# Substitutions in a minibinder against a TraR/DksA family regulator

The starting design was a 63-residue, three-helix minibinder that lay with its first two helices against a mostly helical surface of its target, a TraR/DksA family transcriptional regulator from the Telluria group.

Target sequence: MNGLETQQWETLQERLRQDYAGLLAQLADETLHTAALRRPLPHETQASPSDNASQRSFEAQQMEAAAHTLQQLQSVRHALTKFAEASYGLCESCGDHIGYSRLNARPDARLCIDCQTRAELHGRPQPA

Starting design: SMIEKLLAIVERAKKIAKERGNEKALKFLESIQEFLEEAKEEEEEEEEIYEKYGGPLEAYLKQ

A model of the two together, with the target as the first chain:
Amino acid sequence: MNGLETQQWETLQERLRQDYAGLLAQLADETLHTAALRRPLPHETQASPSDNASQRSFEAQQMEAAAHTLQQLQSVRHALTKFAEASYGLCESCGDHIGYSRLNARPDARLCIDCQTRAELHGRPQPA
Amino acid sequence: SMIEKLLAIVERAKKIAKERGNEKALKFLESIQEFLEEAKEEEEEEEEIYEKYGGPLEAYLKQ
Repeated sequence: MNGLETQQWETLQERLRQDYAGLLAQLADETLHTAALRRPLPHETQASPSDNASQRSFEAQQMEAAAHTLQQLQSVRHALTKFAEASYGLCESCGDHIGYSRLNARPDARLCIDCQTRAELHGRPQPA
Repeated sequence: SMIEKLLAIVERAKKIAKERGNEKALKFLESIQEFLEEAKEEEEEEEEIYEKYGGPLEAYLKQ
């Protein structure tokens, strides 16, 4: 199917399902750390200006981690949707086979290597 | 039901963000919630197809 043997197809799908579950657990943990931004109690108002700045920097890092995790979740969910549509393994740009070697290394790849290279030449930003 | 657990966590986090007036965190939490609600709908659709047709692959062949 789409350049994949049946066992390759099933193995990749199971890996993506496992990745999805792990990313959900990771997002839960990162969101809990964001939720720890509760208003201080009155007796906790002794924080110095440098403590406040450090807390804001940590909170920004937690939100950035959660945003990255969400991007990974969206990519994995998109790949899993392609199994349901019987289109997994096809390049979204040209329709050619992505290939097992590439999918084994990156199960959520959307483009074949040629189309990926072309997209990168258009100055597509590096991740993060 | 991991998605349902995470939705509950996000709802609690939204309440805290709202109490603090942290609009940036609130908007981000809303984007997480939207993703999770869409993912939950996809899980429910797959379960319905599986029950009606005996599996996702069989559902494709019948279209």

Along the binder's first helix, Met2, Leu6, Ile9 and Ile16 followed the target from Leu24 to Leu37. On the second, Phe28 covered target Ala66 and Ala67, Phe35 lay against target Leu70, Leu73, Gln74 and Arg77, and Glu38 and Glu42 also met that arginine.

All structures and outcomes here came from computed models of the complex, not from measurements. Each trial was compared with the parent, the best design up to that point.

## Trial 1: aspartate in place of Glu38

The binder's Glu38, which formed a salt bridge with target Arg77, was shortened to aspartate. Predicted affinity was about the same, and the parent stayed. Asp38 only grazed the arginine, suggesting that this bridge contributed little.

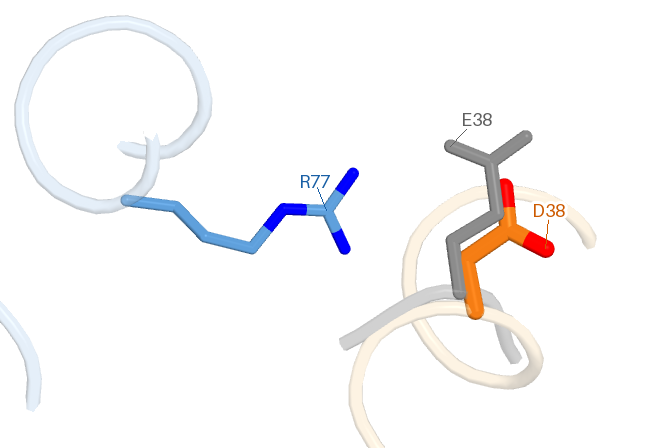
Aspartate in place of Glu38 near target Arg77, with the old side chain gray, the new one orange and target residues blue. The close-ups each come from a single predicted structure, whose polar contacts are dashed; only those that persist from model to model count as bonds in the text.

## Trial 2: glutamine in place of Met2

Glutamine replaced Met2, which rested on target Leu24 and Ala25 at the start of the first helix. The modelled interface improved greatly, and this design became the parent.

Gln2 lay against target Ala21 and Leu24 and hydrogen-bonded to the Ala21 backbone. Its amide may have anchored the helix end as methionine could not. Elsewhere, binder Phe28, Ala39 and Glu43 gained contacts with target Met63, Arg77 and Tyr20, respectively, the last a hydrogen bond.

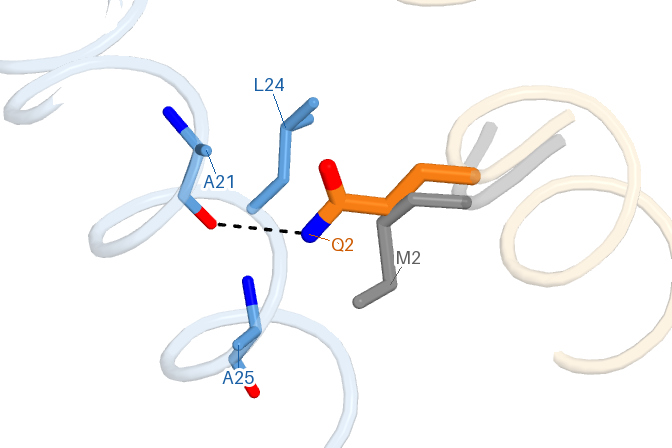
Glutamine in place of Met2, with target Ala21, Leu24 and Ala25.

## Trial 3: valine in place of Leu6, leucine in place of Lys24, phenylalanine in place of Ala59

In the parent, Leu6 touched target Leu27 and Ala28, Lys24 brushed target Met63, and Ala59 on the third helix had no lasting contact. Predicted affinity was higher, and all three substitutions were carried forward.

Val6 now met target Leu24 and Ala28, while Leu24 and Phe59 of the binder gained no contacts. Valine may have fitted better, but its effect was not isolated.

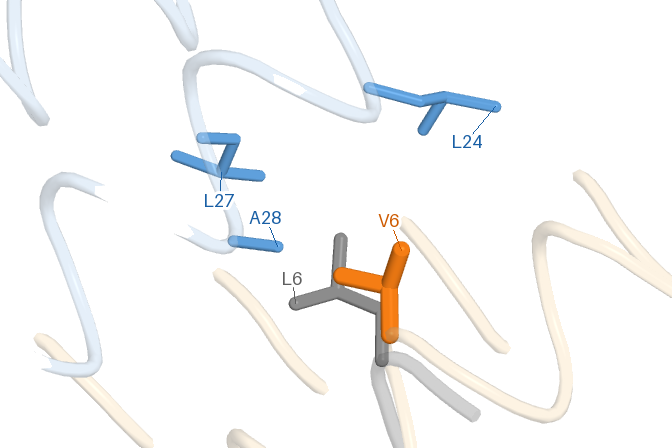
Valine in place of Leu6, with target Leu24, Leu27 and Ala28.

## Trial 4: alanine in place of Ile32, arginine in place of Ala39, serine in place of Glu43

On the second helix, Ile32 touched target Leu27, Ala39 met target Arg77, and Glu43 hydrogen-bonded to target Tyr20. The modelled interface deteriorated.

The binder shifted, Ala32 only skimmed target Leu70, and Ser43 lost the hydrogen bond. Arg39 put a positive charge beside target Arg77, so repulsion plausibly contributed.

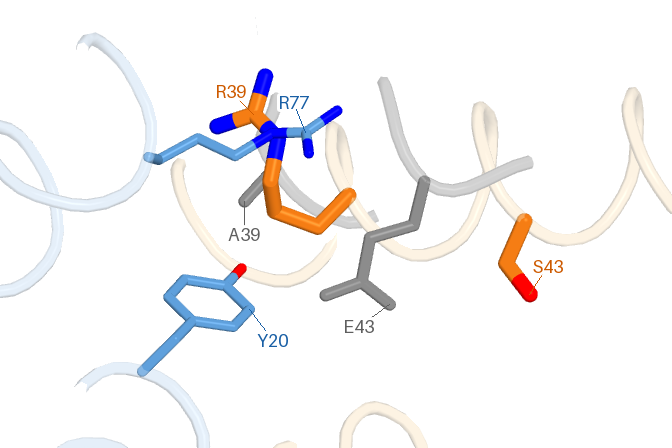
Arginine in place of Ala39 and serine in place of Glu43, with target Tyr20 and Arg77.

## Trial 5: arginine in place of Gln2, leucine in place of Ile16, glutamine in place of Ala39

The binder's Gln2 bonded to the target's Ala21 backbone, Ile16 grazed target Ala35, Ala36 and Arg38, and Ala39 touched target Arg77. The variant was expected to be a much weaker binder.

Leu16 settled against target Ala35 and Gln39 stayed on target Arg77, but Arg2 lost the backbone bond, and Glu43 lost its bond to target Tyr20. These losses may have outweighed the added packing.

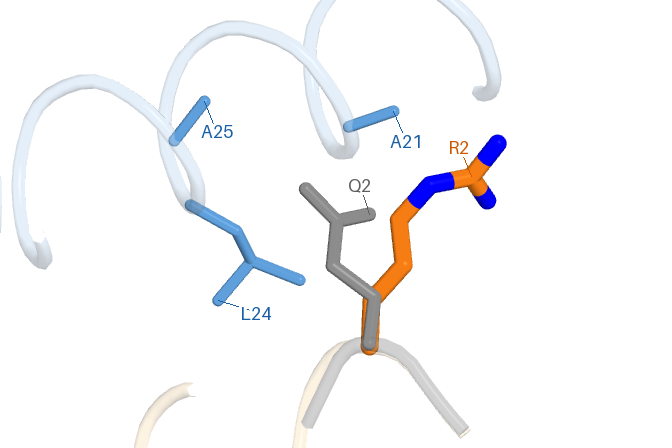
Arginine in place of Gln2, with target Ala21, Leu24 and Ala25.

## Trial 6: phenylalanine in place of Leu29, lysine in place of Ser31, alanine in place of Ile32

Midway along the second helix, Leu29 lightly touched target Thr31, Ser31 brushed target Leu70, and Ile32 rested on target Leu27. The modelled interface improved, making this the new parent.

Phe29 sat firmly against target Thr31, while Lys31, Ala32 and Phe28 gathered around target Leu70. Lysine's long hydrocarbon stem can cover a leucine, and alanine may have made room. Ala32 had also appeared in trial 4, so its value may depend on its neighbors.

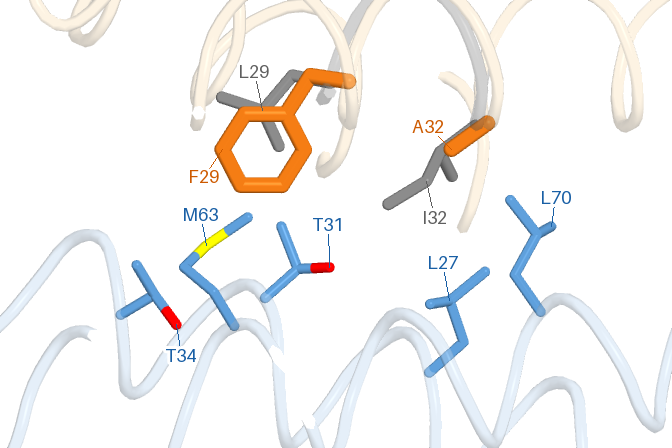
Alanine in place of Ile32 and phenylalanine in place of Leu29, with target Leu27, Thr31 and Leu70.

## Trial 7: arginine in place of Lys14, leucine in place of Asn22, valine in place of Phe28

The binder's Lys14 and Asn22 had no stable contacts, whereas Phe28 spanned target Leu27, Met63, Ala66, Ala67 and Leu70. Predicted affinity hardly moved, and the parent was retained.

Val28 lost both target leucines, and Arg14 remained free. However, Leu22 reached target Ala36 and Leu37, and binder Arg20 gained hydrogen bonds to the nearby target backbone, possibly offsetting the loss.

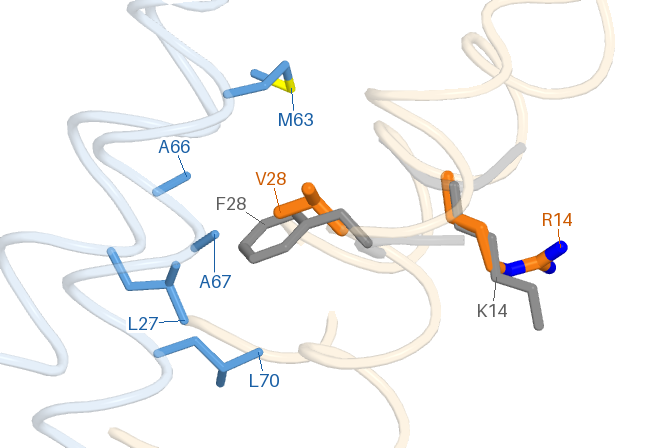
Valine in place of Phe28 and arginine in place of Lys14, with target Leu27, Met63, Ala66, Ala67 and Leu70.

## Trial 8: serine in place of Ala13, aspartate in place of Arg20, tryptophan in place of Ala39

In the parent, Ala13 skimmed target Thr31, Arg20 lay against target Arg38 despite their like charges, and Ala39 met target Arg77. Predicted affinity was far lower.

The binder could not be placed reliably, leaving no contacts to interpret. Tryptophan may have been too bulky for the alanine's space, but the other substitutions could also have been responsible.

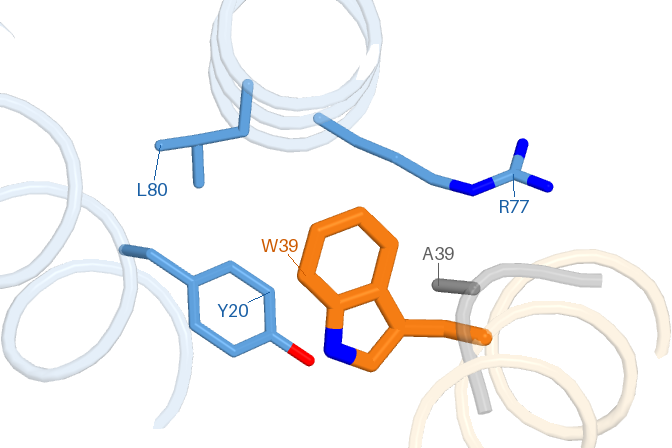
Tryptophan in place of Ala39, with target Tyr20, Arg77 and Leu80.

## Trial 9: valine in place of Ala13, methionine in place of Phe28, leucine in place of Phe35

The binder's Ala13 grazed target Thr31, Phe28 covered the patch around target Ala67, and Phe35 reached from target Leu70 to Arg77. The modelled interface deteriorated sharply.

Val13 gained packing, but Met28 held only target Ala66 and Ala67, and Leu35 lost target Leu73 and Arg77. Removing both broad aromatic rings probably left this target helix poorly covered.

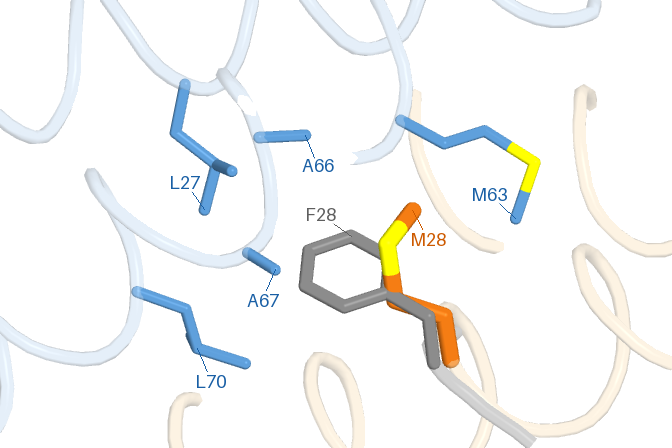
Methionine in place of Phe28, with target Leu27, Met63, Ala66, Ala67 and Leu70.

## Trial 10: phenylalanine in place of Tyr60

This substitution removed the hydroxyl from Tyr60, which leaned on target Glu85 from the third helix. The modelled interface was about as good as before, and the parent stayed. Phe60 touched target Glu85 and Ala86, suggesting that the hydroxyl was dispensable.

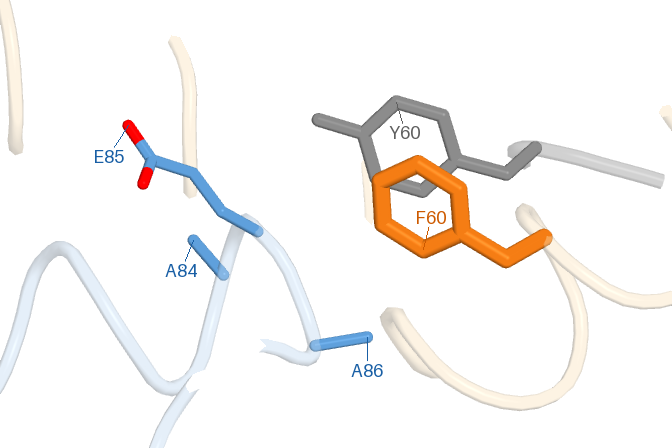
Phenylalanine in place of Tyr60, with target Ala84, Glu85 and Ala86.

## Trial 11: methionine in place of Ile9, isoleucine in place of Phe28, phenylalanine in place of Tyr60

The binder's Ile9 touched target Thr31 and Leu32, Phe28 bridged target Leu27 and the Ala67 patch, and Tyr60 met target Glu85. A weaker binder was predicted.

Met9 traded target Thr31 for Ala28, Ile28 kept only target Met63 and Ala67, and Phe60 lost contact. Since Phe60 alone had been neutral, the other two substitutions were the likelier causes.

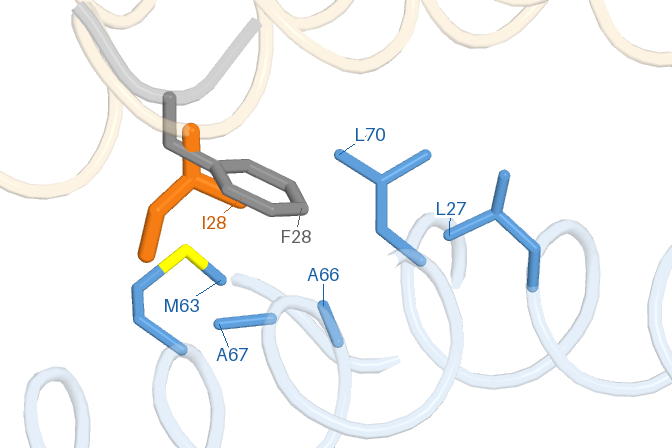
Isoleucine in place of Phe28, with target Leu27, Met63, Ala66, Ala67 and Leu70.

## Trial 12: leucine in place of Asn22

Asn22, in a binder loop with no regular target partner, was now changed alone. Predicted affinity was essentially unchanged, and the substitution was not kept. Leu22 reached target Ala36, apparently too small a contact to matter by itself.

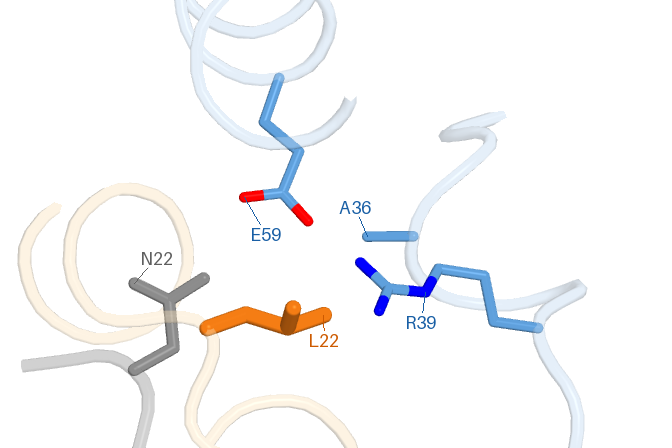
Leucine in place of Asn22, with target Ala36, Arg39 and Glu59.

## Trial 13: methionine in place of Ala25 and Glu46, glutamate in place of Pro56

In the parent, Ala25 touched target Met63, Glu46 formed a salt bridge with target Arg77, and both Glu46 and Pro56 met target Ala84. Predicted affinity was lower.

Met25 extended to target Thr34 and Arg38, but Met46 and Glu56 made no lasting contact. Losing the charge pair and nearby packing probably cost more than Met25 added.

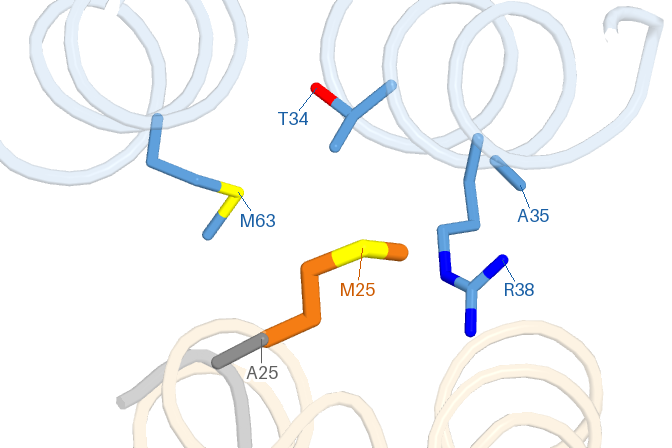
Methionine in place of Ala25, with target Thr34, Ala35, Arg38 and Met63.

## Trial 14: aspartate in place of Glu38

The substitution from trial 1 was repeated in a parent whose Glu38 no longer contacted the target consistently. Predicted affinity stayed level, and the parent was kept. Asp38 found no partner either, which likely explains the indifference.

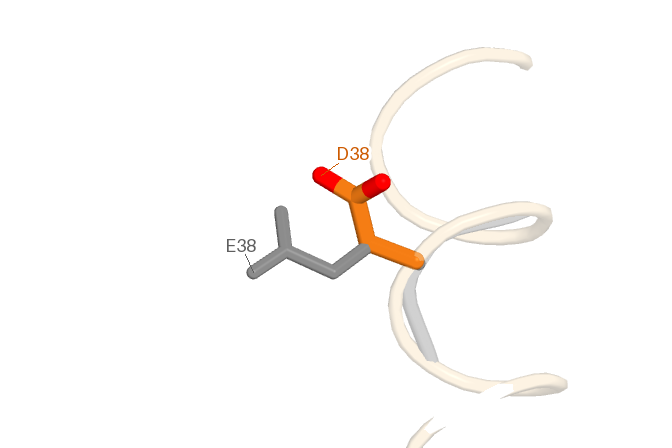
Aspartate in place of Glu38, with no target residue close enough to draw.

## Trial 15: isoleucine in place of Phe29, serine in place of Phe35, histidine in place of Leu36

The binder's Phe29 rested on target Thr31, Phe35 covered target Leu70, Leu73, Gln74 and Arg77, and Leu36 brushed target Leu24 and Leu27. This design was expected to be a far weaker binder.

No dependable binding arrangement emerged. Polar side chains facing a leucine-rich surface were a plausible cause, though no single substitution could be blamed.

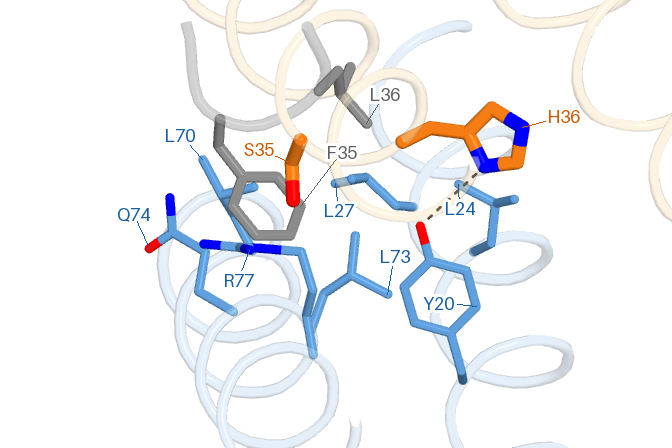
Serine in place of Phe35 and histidine in place of Leu36, with target Leu24, Leu27, Leu70, Leu73 and Arg77.

## Trial 16: lysine in place of Gln2, threonine in place of Phe28, asparagine in place of Lys31

The binder's Gln2 held target Ala21 and Leu24, Phe28 covered the patch around target Ala67, and Lys31 lay on target Leu70. The modelled interface deteriorated.

Lys2 preserved the backbone hydrogen bond, but Thr28 kept only target Met63 and Ala67, and Asn31 scarcely reached target Leu70. Thinner nonpolar coverage was a likely reason.

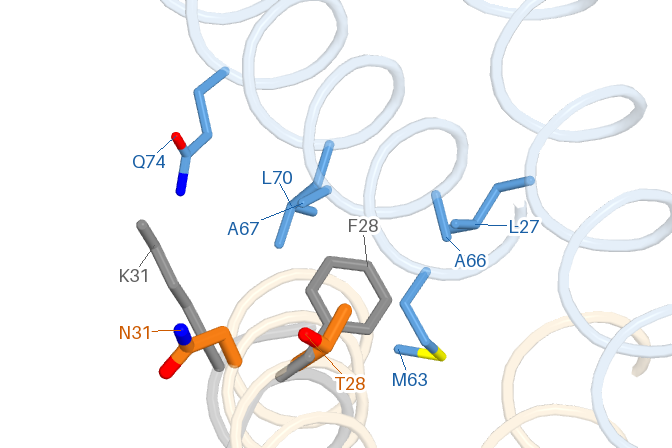
Threonine in place of Phe28 and asparagine in place of Lys31, with target Met63, Ala67, Leu70 and Gln74.

## Trial 17: tyrosine in place of Gln2, glutamate in place of Ala32, phenylalanine in place of Tyr50

In the parent, Gln2 and Tyr50 hydrogen-bonded to target Ala21 and Gln13, respectively, and Ala32 sat against target Leu70. Predicted affinity was much lower.

The binder sat differently, with Tyr2 on target Arg17, Glu32 bonded to target Tyr20 and Arg77, and Phe50 out of contact. A charge at the nonpolar site of Ala32 may have driven the rearrangement.

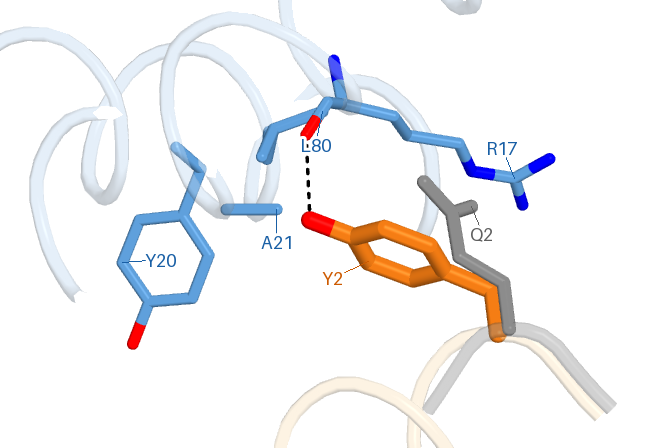
Tyrosine in place of Gln2, the old binder laid onto the new pose, with target Arg17, Tyr20, Ala21 and Leu80.

## Trial 18: isoleucine in place of Phe28, methionine in place of Ala39, aspartate in place of Glu46

The binder's Phe28 linked target Leu27 to the Ala67 patch, while Ala39 touched target Arg77 and Glu46 paired with its charge. The modelled interface deteriorated greatly.

Ile28 again held only target Met63 and Ala67. Met39 added contact with target Tyr20, but Asp46 lost the salt bridge, although binder Glu38 formed one. Reduced reach at positions 28 and 46 may have contributed.

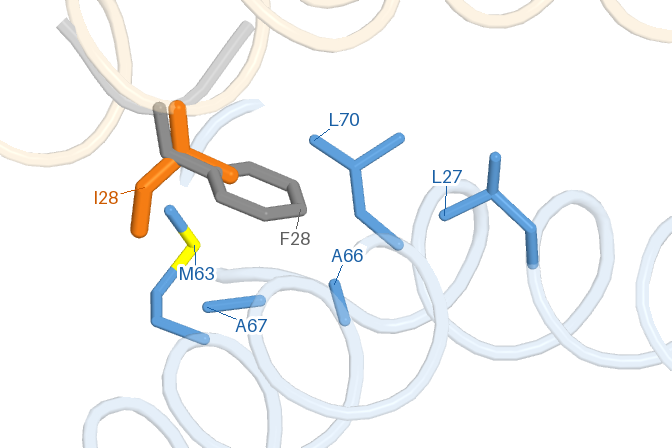
Isoleucine in place of Phe28, with target Leu27, Met63, Ala66, Ala67 and Leu70.

## The final design

The best design came from trial 6. It carried Gln2, Val6, Leu24, Phe29, Lys31, Ala32 and Phe59, had a confidently modelled interface, and was expected to be a far stronger binder than the start.

Final design: SQIEKVLAIVERAKKIAKERGNELALKFFEKAQEFLEEAKEEEEEEEEIYEKYGGPLEFYLKQ

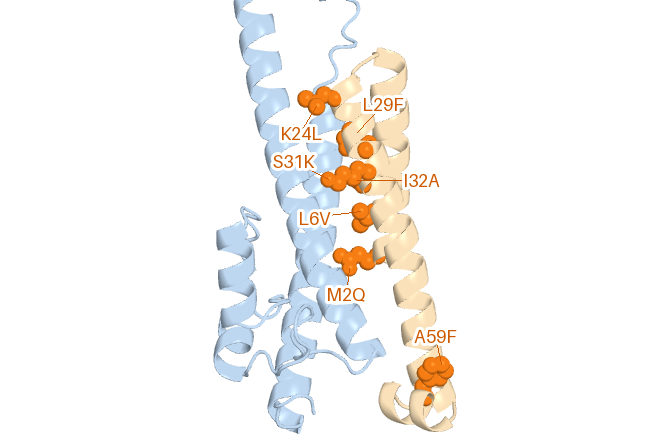
The final complex, with the target pale blue, the binder pale orange and side chains that differ from the start as orange spheres.

## What this target wants from a binder

On the binder's first helix, the predictions favored glutamine at position 2, bonded to the target's Ala21 backbone. It was the only substitution shown to help by itself. Nonpolar Val6 and Ile9 continued along the target from Leu24 to Leu32.

On the second helix, they favored aromatic rings at 28, 29 and 35, with long Lys31 and small Ala32 around target Leu70. Replacements for Phe28 always covered less of the target, although one valine variant with new contacts elsewhere held level. Around target Arg77, the preferred arrangement was alanine at binder position 39 and glutamates at 42 and 46, with Glu43 bonding to target Tyr20. Conservative changes at binder positions 38 and 60 mattered little.

The changes to avoid, all inferred from combined substitutions, were bulk or positive charge at 39, a charge at 32, a smaller or polar residue at 35, and loss of glutamate's reach or charge at 46.